Designing an antibody against a class II ribonucleotide reductase

This site on a bacterial class II ribonucleotide reductase poses a mixed chemical problem. Leucines, cysteines and a proline offer nonpolar surface, but they lie among arginines, glutamates and loop backbone, whose polar groups need partners when a binder displaces their water.

Target: MQVLVLYSRQGCCLCEGLEQRLIALNLAGLGITLQVIDIDGQDVSPELKARYDLEVPVLVAQGRELPRVSPRLSSEGLFNWLHKVLVDSGLM

Starting antibody Fv: VH: QVQLVQSGAEVKKPGASVKVSCKASGYTFTLYAINWVRQAPRQGLEWMGMILPNSGSTRYAQKFKDRVTMTRDTSTSTVYMELSSLRSEDTAVYYCARLMSSFYDDEDDPYWGQGTLVTVSS VL: DIVMTQTPLSLSVTPGQPASISCRSSESLDYSGYPPGLYWYLHKPGQPPQLLIYLVSNRASGVPDRFSGSGSGTDFTLKISRVEAEDVGVYYCMQQKMAPYTFGGGTKVEIK

Co-folded model of the target and the binder:
């Protein structure tokens, strides 16, 4: 099982919306599990926070940032987008 | 069809607590945040907070954070808002709402409960 | 907290004439590569608030095309091209960029 990382911020509407959408997907069917990282958390380096401070939400798989996901995709669209991105990146 | 149905009007004395329920139907309860918004007489709309029903995580407006508790029961698809240490200025209509998210699709239309009047008087 | 300031506080409009409502936020509502989290509501007595415009400029389902929204950064505008009797009520902007979400103070629209 690969880890899909969502860099997020508490109270960020886009971030929390994307998280909710991802939780609803069959991520196990893609061989992935979701990890959410709060960029304002105590265990996050200043460098990582600076990188994502104005960019959250950001998806990362195996250290590679994924393309920006459209906020208007259906659940099926989001699943298909994620599958395609993982295939195109050589992660599936 | 999506519905949010709230519990009935309540009359309370200062210092008491009130717990308003909001029962959701017609959609997958755990996929959408539920927000609470109130309006006191001759006042504007005021966001109180929200709950993410899957995790139970909450976000509260600073004004209410010490007095409000939002909870949910996923088995009944119901959200609760409890406001303690009531004052006369807490007299208001309280709404639960599934707001339109900044991350959304065509099936994410907003829905509001019918409102619950809470009257705080001595 | 992001403070939302609306002007004017009230409008009295001749039927069929345009109306314009301004909303200003204390912080930028811009998001890198996403539309700003700015919403417009109409609230009529005895009814729940009705969403008119989401994400600055998108009309909600069933909202007539006489309603339009625009803006970016800290400055946003709702326009009604021809005010009709059913448009009477109090209009609110709301930011949903960062919790706590916040409403503007409201603009009461009346027909004169």
């Amino acid at each position: 099982m690969q880890v899909l990382v969502l860099y997020s911020r508490q109270g960020c509407c886009l971030c929390e919306g994307l998280e909710q959408r991802l939780i609803a997907l069959n991520l196990a069917g893609l061989g992935i599990t979701l990890q959410v990282i709060d960029i304002d958390g105590q265990d996050v380096s200043p460098e990582l926070k600076a990188r994502y401070d104005l960019e959250v939400p950001v998806l990362v798989a195996q250290g590679r940032e994924l393309p920006r996901v459209s906020p208007r995709l259906s659940s099926e669209g989001l699943f298909n987008w994620l599958h395609k991105v993982l295939v195109d990146s050589g992660l599936m | 069809q999506v519905q949010l149905v709230q519990s009935g009007a309540e009359v309370k004395k200062p210092g008491a607590s009130v717990k308003v329920s909001c029962k959701a139907s017609g959609y997958t309860f755990t996929l959408y945040a539920i927000n609470w918004v109130r309006q006191a007489p001759r006042q504007g709309l005021e966001w109180m907070g929200m709950i993410l029903p899957n995790s139970g995580s909450t976000r509260y407006a600073q004004k209410f954070k010490d007095r409000v508790t939002m909870t949910r029961d996923t088995s009944t698809s119901t959200v609760y808002m409890e406001l303690s240490s009531l004052r006369s200025e807490d007299t208001a209509v309280y709404y639960c709402a599934r707001l339109m998210s900044s991350f959304y699709d065509d099936e994410d239309d907003p829905y509001w409960g019918q409102g619950t009047l809470v009257t705080v008087s001595s | 907290d992001i403070v939302m300031t609306q002007t004017p506080l009230s409008l009295s409009v001749t039927p069929g004439q345009p109306a314009s409502i301004s909303c200003r936020s204390s912080e930028s509502l811009d998001y890198s590569g996403y539309p700003p989290g700015l919403y417009w509501y109409l609230h009529k007595p005895g009814q729940p608030p009705q969403l008119l415009i989401y994400l600055v400029s998108n009309r909600a389902s069933g909202v007539p095309d006489r309603f339009s929204g625009s803006g970016s950064g800290t400055d946003f505008t709702l326009k009604i091209s021809r005010v009709e009797a059913e448009d009477v009520g109090v209009y609110y902007c709301m930011q949903q960029k960062m919790a706590p979400y916040t409403f503007g103070g409201g603009t009461k629209v009346e027909i004169k």

All structures and binding outcomes here are computed predictions, not measurements. HC and LC mark the antibody's heavy and light chain residues, and residues without a prefix belong to the target. Numbering is sequential along each chain.

1. Q: HC Leu52 in CDR-H2 has no steady target contact, while HC Tyr104 in CDR-H3 hydrogen-bonds to the Pro71 backbone and to Arg72, which it also lies against. Does mutating HC Leu52 to Thr and HC Tyr104 to Met give a stronger binder than the start? A: No, it is predicted to be far weaker. No reliable binding arrangement emerges. Losing tyrosine's ring and hydroxyl may matter, but neither mutation is tested alone.

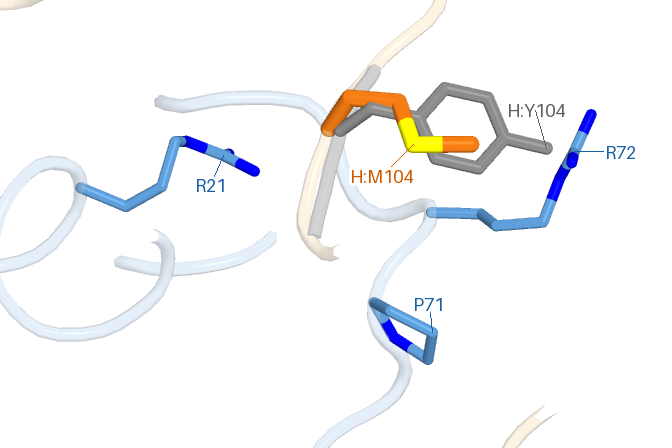
HC Tyr104 to Met is shown near Arg21, Pro71 and Arg72, with the old side chain gray, the new one orange and target residues blue. Throughout, dashed lines are the polar contacts of just the one model drawn; a bond that most other predictions lack is treated as absent in the text.

2. Q: In CDR-H3, HC Ser102 touches Cys13 and Leu14, and HC Phe103 nestles between a helix (Leu14, Gly17, Leu18, Arg21) and a loop (Val69, Ser70, Pro71). Do HC Ser102 to Val and HC Phe103 to Leu improve, impair or maintain binding? A: They likely impair predicted binding. The valine touches only Leu14, and the leucine keeps just Leu14, Leu18 and Pro71, suggesting that it fills the hollow less completely.

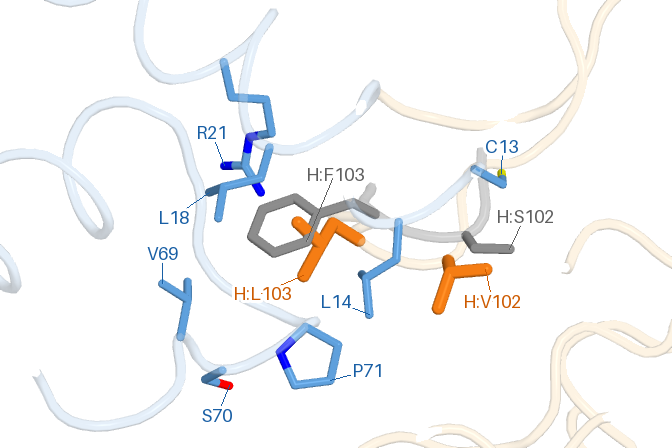
HC Ser102 to Val and HC Phe103 to Leu appear near Cys13, Leu14, Leu18 and Pro71.

3. Q: In CDR-L3, LC Met98 rests on Arg9, Gly11 and Cys12, and LC Ala99 pairs backbones with Gly11. True or false: LC Met98 to Arg with LC Ala99 to Arg would favor binding. A: False; predicted binding is much weaker. The mutant cannot be placed confidently, perhaps because it brings bulk and positive charge beside Arg9.

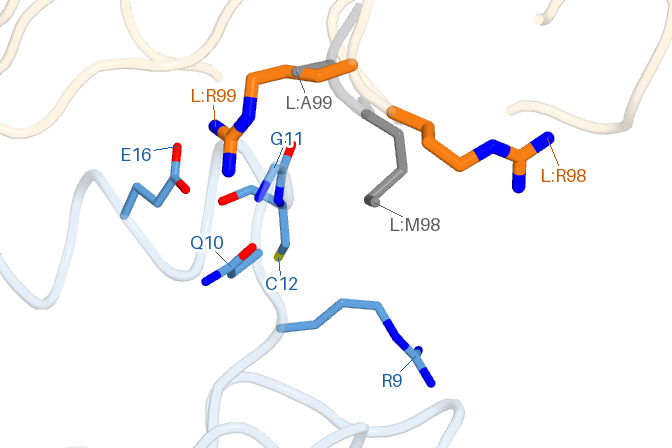
LC Met98 to Arg and LC Ala99 to Arg are overlaid on the earlier design's pose near Arg9, Gly11 and Cys12.

4. Q: HC Asp105 in CDR-H3 forms a salt bridge with Arg21 and touches Ser74, while LC Gln96 in CDR-L3 grazes Cys13. Do HC Asp105 to Asn and LC Gln96 to Met make a stronger binder? A: Yes, it is predicted to be stronger, and both mutations carry forward. The asparagine trades the salt bridge for contact with Arg72 and a hydrogen bond to the Leu73 backbone. The methionine settles against Cys13, plausibly a better nonpolar match. Either could explain the gain.

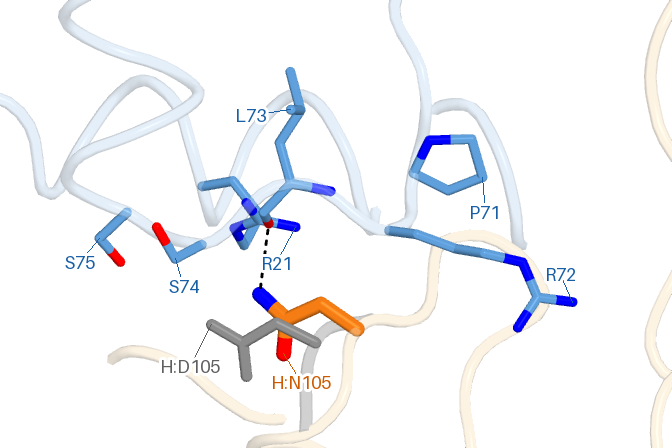
HC Asp105 to Asn appears near Arg21, Arg72, Leu73 and Ser74.

5. Q: HC Leu31 in CDR-H1 contacts Ala24, HC Asn54 in CDR-H2 brushes Gln20 and Ile23, and LC Met96 contacts Cys13. Estimate the effect of HC Leu31 to Ser, HC Asn54 to Gly and LC Met96 to Leu. A: They are expected to impair binding. The serine only skims Gln20 and Ala24, and the glycine makes no lasting contact. LC Leu96 keeps Cys13 and HC Asn105 gains packing against Leu73, so thinner coverage of the helix may be responsible.

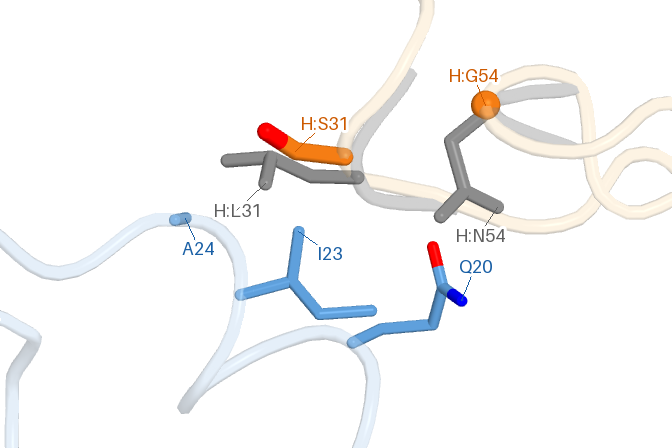
HC Leu31 to Ser and HC Asn54 to Gly appear near Gln20, Ile23 and Ala24.

6. Q: HC Phe103 fills the hollow between helix and loop, and LC Met98 covers Arg9, Gly11 and Cys12. True or false: HC Phe103 to Tyr with LC Met98 to Phe would favor binding. A: False; the prediction strongly disfavors it. No dependable complex is found. A buried hydroxyl could be costly, as could a rigid ring replacing flexible methionine.

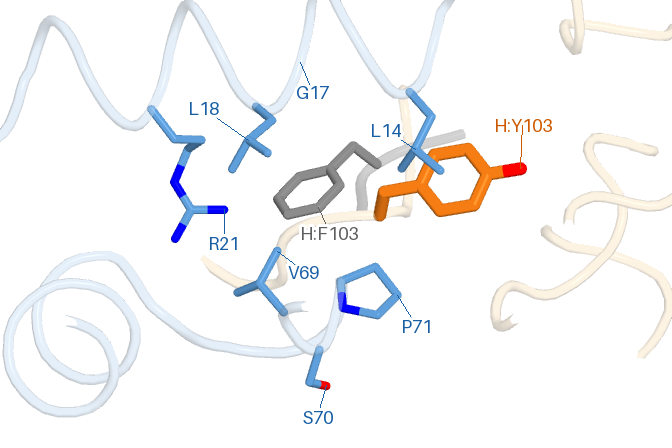
HC Phe103 to Tyr appears among Leu14, Leu18, Arg21, Val69 and Pro71.

7. Q: HC Glu107 in CDR-H3 just reaches Ser75, and LC Tyr31 in CDR-L1 lies against Leu14 and hydrogen-bonds to its backbone. Do HC Glu107 to Asp and LC Tyr31 to Gln give a stronger binder than the best design so far? A: Yes, modelled binding is stronger, and both are kept. The aspartate has no steady contact, and the glutamine touches Leu14 without the hydrogen bond. HC Asn105 gains packing against Leu73, but the contacts do not clearly explain the improvement.

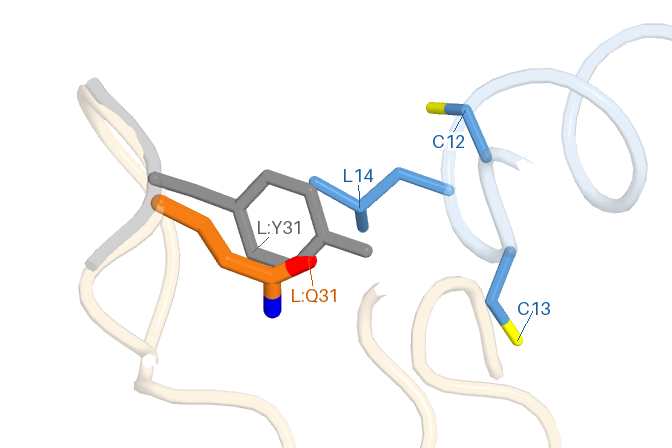
LC Tyr31 to Gln appears near Cys12, Cys13 and Leu14.

8. Q: HC Leu31 touches Ala24, and HC Ser102 touches Cys13 and Leu14. Do HC Leu31 to Val and HC Ser102 to Tyr improve, impair or maintain binding? A: They are expected to impair it greatly. The tyrosine keeps serine's partners, but the valine only grazes Gln20 and Ala24. HC Asn105 moves its packing from Arg72 to Ser74, and backbone hydrogen bonds from HC Tyr104 to Arg72 and LC Ser32 to Arg68 disappear. The pair may unsettle the surrounding loops.

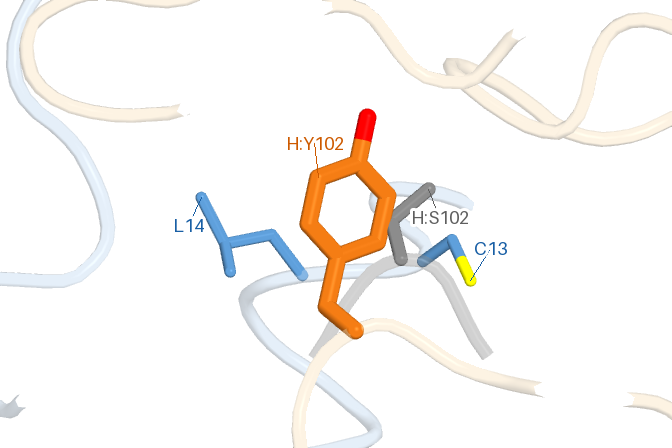
HC Ser102 to Tyr appears beside Cys13 and Leu14.

9. Q: HC Arg59 in CDR-H2 forms a salt bridge with Glu16, and LC Lys97 in CDR-L3 pairs backbones with Cys13. True or false: HC Arg59 to Glu with LC Lys97 to Leu would favor binding. A: False; computed binding is far weaker. The new glutamate sits close to Glu16, the leucine loses the backbone bond, and the antibody shifts, shedding Arg72 contacts. Repulsion between like charges probably contributes.

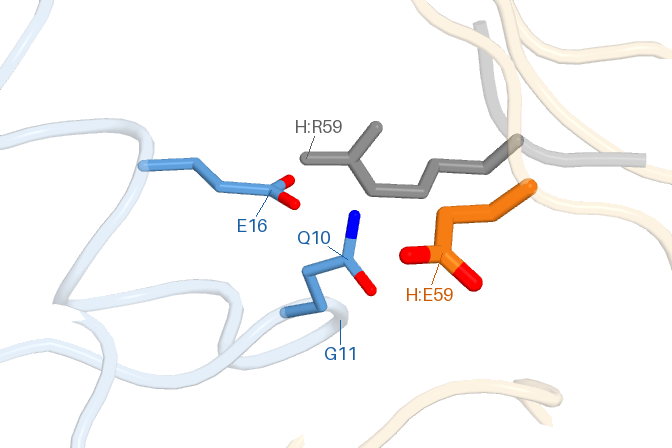
HC Arg59 to Glu appears near Gln10, Gly11 and Glu16.

10. Q: HC Ser102 contacts Cys13 and Leu14, while LC Ser32 in CDR-L1 hydrogen-bonds to Glu55 and, through its backbone, to Arg68. Do HC Ser102 to Tyr and LC Ser32 to Pro make a stronger binder? A: No, it is predicted to be weaker. The tyrosine keeps the same partners, but the proline merely brushes Leu54 and Arg68, and CDR-H3 loses contacts with Arg72 and Leu73. Proline's rigidity and lack of a hydroxyl may suit this polar spot poorly.

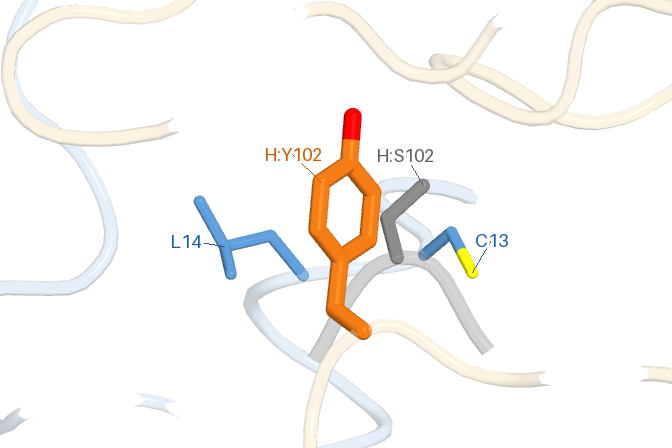
HC Ser102 to Tyr is drawn with Cys13 and Leu14.

11. Q: HC Tyr104 holds Arg72 through packing and hydrogen bonds, and LC Ser32 bonds to Glu55 and Arg68. Estimate the effect of HC Tyr104 to Glu with LC Ser32 to Ala. A: It likely impairs predicted binding. The glutamate touches Arg72 without forming a salt bridge, and its backbone bonds to Arg21 and Pro71. The alanine keeps Arg68 but loses Glu55, and HC Asn105 releases Arg72 and Leu73. Added negative charge apparently cannot make up for the lost ring and hydroxyls.

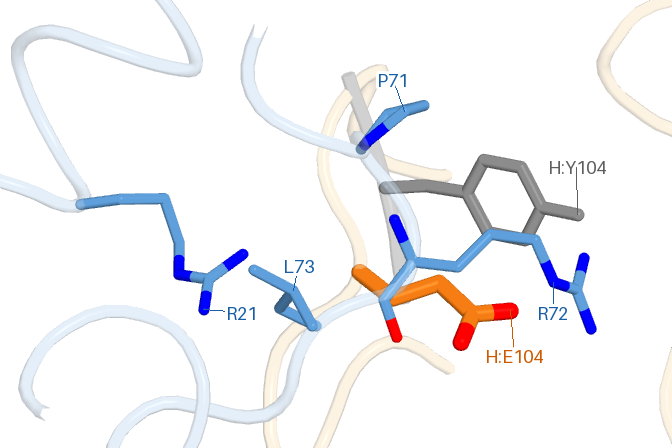
HC Tyr104 to Glu appears near Arg21, Pro71, Arg72 and Leu73.

12. Q: HC Ser101 in CDR-H3 skims Cys13 and Gly17, and LC Asn58 in CDR-L2 skims Arg72. True or false: HC Ser101 to Leu with LC Asn58 to Glu would favor binding. A: False; modelled binding is much weaker. The leucine meets Cys13 and the glutamate forms a salt bridge with Arg72. However, HC Ser102 loses Cys13, HC Phe103 loses Arg21, and HC Tyr104 loses its backbone bond to Arg72. The new contacts may come at the price of displacing CDR-H3.

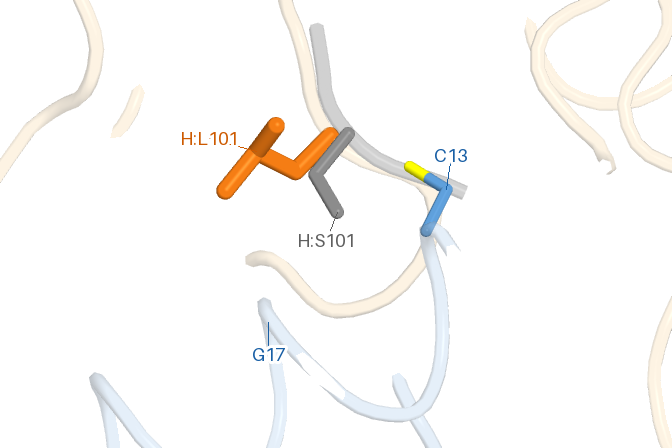
HC Ser101 to Leu appears near Cys13 and Gly17.

13. Q: HC Leu31 touches Ala24, HC Ser102 touches Cys13 and Leu14, and LC Lys97 pairs backbones with Cys13. Do HC Leu31 to Val, HC Ser102 to Tyr and LC Lys97 to Trp make a stronger binder? A: No, it is predicted to be far weaker. Both aromatics preserve the old contacts, and LC Gln31 gains a bond to the Val56 backbone, but the valine hardly reaches Gln20 and CDR-H3 loses Arg72 contacts. Tryptophan evidently does not rescue the pair from mutant 8.

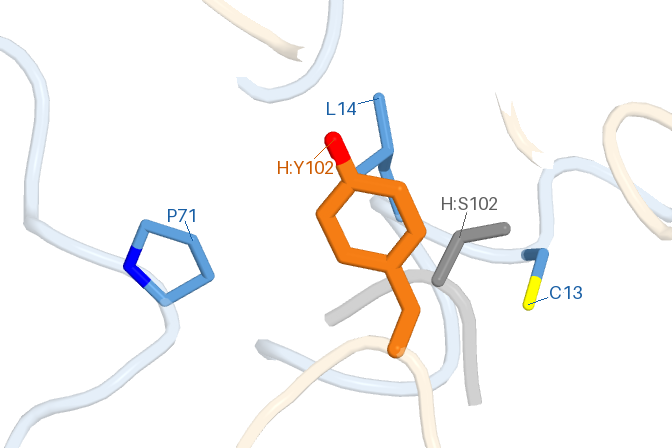
HC Ser102 to Tyr appears near Cys13, Leu14 and Pro71.

14. Q: HC Phe103 occupies the hollow, while LC Tyr34 in CDR-L1 rests on Leu14 and Pro71 and hydrogen-bonds to the Val69 backbone. Do HC Phe103 to Tyr and LC Tyr34 to Trp improve, impair or maintain binding? A: They are expected to impair it. The new tyrosine loses Leu14, Val69 and Ser70, perhaps because its hydroxyl prevents full seating. The tryptophan keeps the packing but loses the Val69 bond.

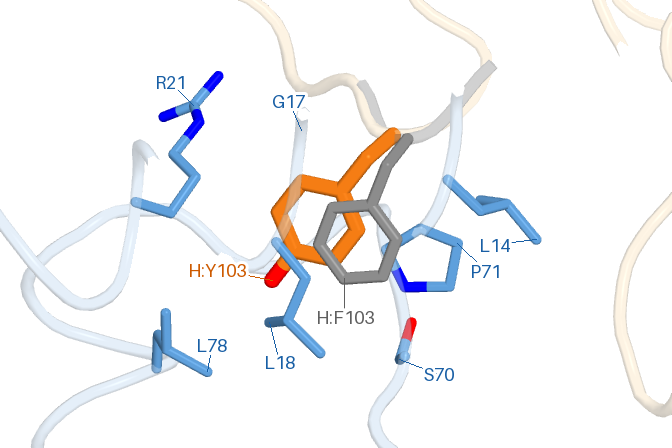
HC Phe103 to Tyr appears among Leu14, Gly17, Leu18, Arg21 and Pro71.

15. Q: HC Ser101 grazes Cys13 and Gly17, HC Ser102 contacts Cys13 and Leu14, and LC Lys97 pairs backbones with Cys13. True or false: HC Ser101 to Gly, HC Ser102 to Tyr and LC Lys97 to Trp would favor binding. A: True; predicted binding improves, and all three are kept. The aromatics retain the old contacts, and the glycine brushes Cys13. HC Leu52 gains packing against Glu16, HC Tyr104 against Pro71, and LC Gln31 bonds to the Val56 backbone, although HC Phe103 loses Val69 and HC Tyr104 its bonds to Arg72. Glycine may give the loop freedom to accommodate tyrosine, but this mutant also differs from mutant 13 in keeping HC Leu31.

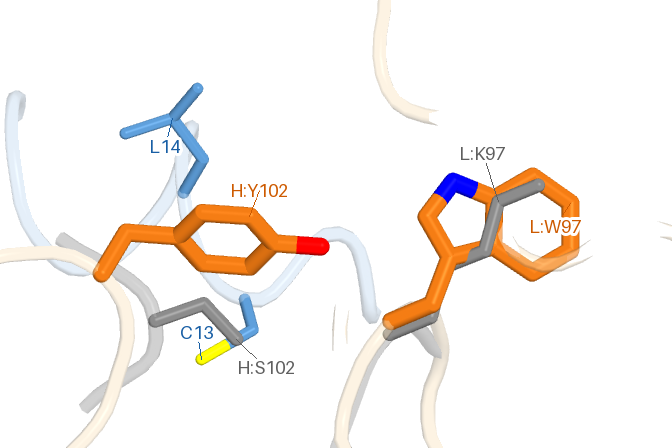
HC Ser102 to Tyr and LC Lys97 to Trp appear beside Cys13 and Leu14.

The overall best design combines mutants 4, 7 and 15 and is predicted to bind far better than the start: VH: QVQLVQSGAEVKKPGASVKVSCKASGYTFTLYAINWVRQAPRQGLEWMGMILPNSGSTRYAQKFKDRVTMTRDTSTSTVYMELSSLRSEDTAVYYCARLMGYFYNDDDDPYWGQGTLVTVSS VL: DIVMTQTPLSLSVTPGQPASISCRSSESLDQSGYPPGLYWYLHKPGQPPQLLIYLVSNRASGVPDRFSGSGSGTDFTLKISRVEAEDVGVYYCMQMWMAPYTFGGGTKVEIK

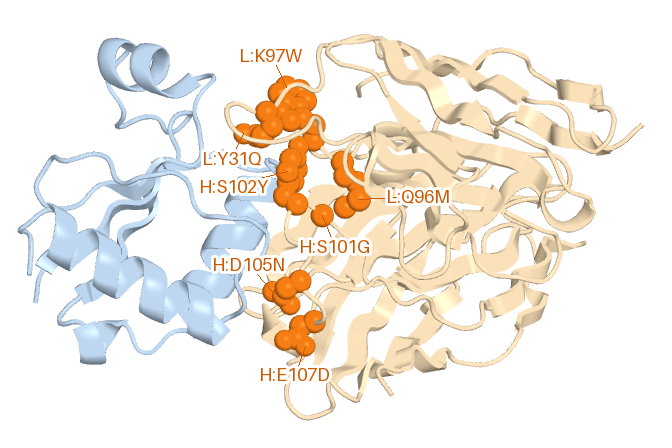
The whole final complex shows the target pale blue, the antibody pale orange and side chains that differ from the start as orange spheres.

The predictions favor an aromatic core, with HC Phe103 between Leu14, Leu18 and Pro71, HC Tyr104 against Pro71 and Arg72, and LC Tyr34 bonding to the Val69 backbone. Around Gly11, Cys12 and Cys13, they favor flexible LC Met96 and LC Met98, small LC Ala99 and intact backbone pairing. HC Tyr102 and LC Trp97 feature in an improvement only alongside HC Gly101 and HC Leu31.

At the polar rim, the favored design pairs positive HC Arg59 with Glu16, negative HC Asp108 with Arg21, and LC Ser32 with Glu55 and Arg68. Neutral HC Asn105 and LC Gln31 bond to target backbone.

Because mutations come in groups, the warnings are tentative. The predictions argue against like charges near Glu16 or Arg9, shortening HC Leu31, replacing the core aromatics, and putting a bulky residue in place of HC Gly101.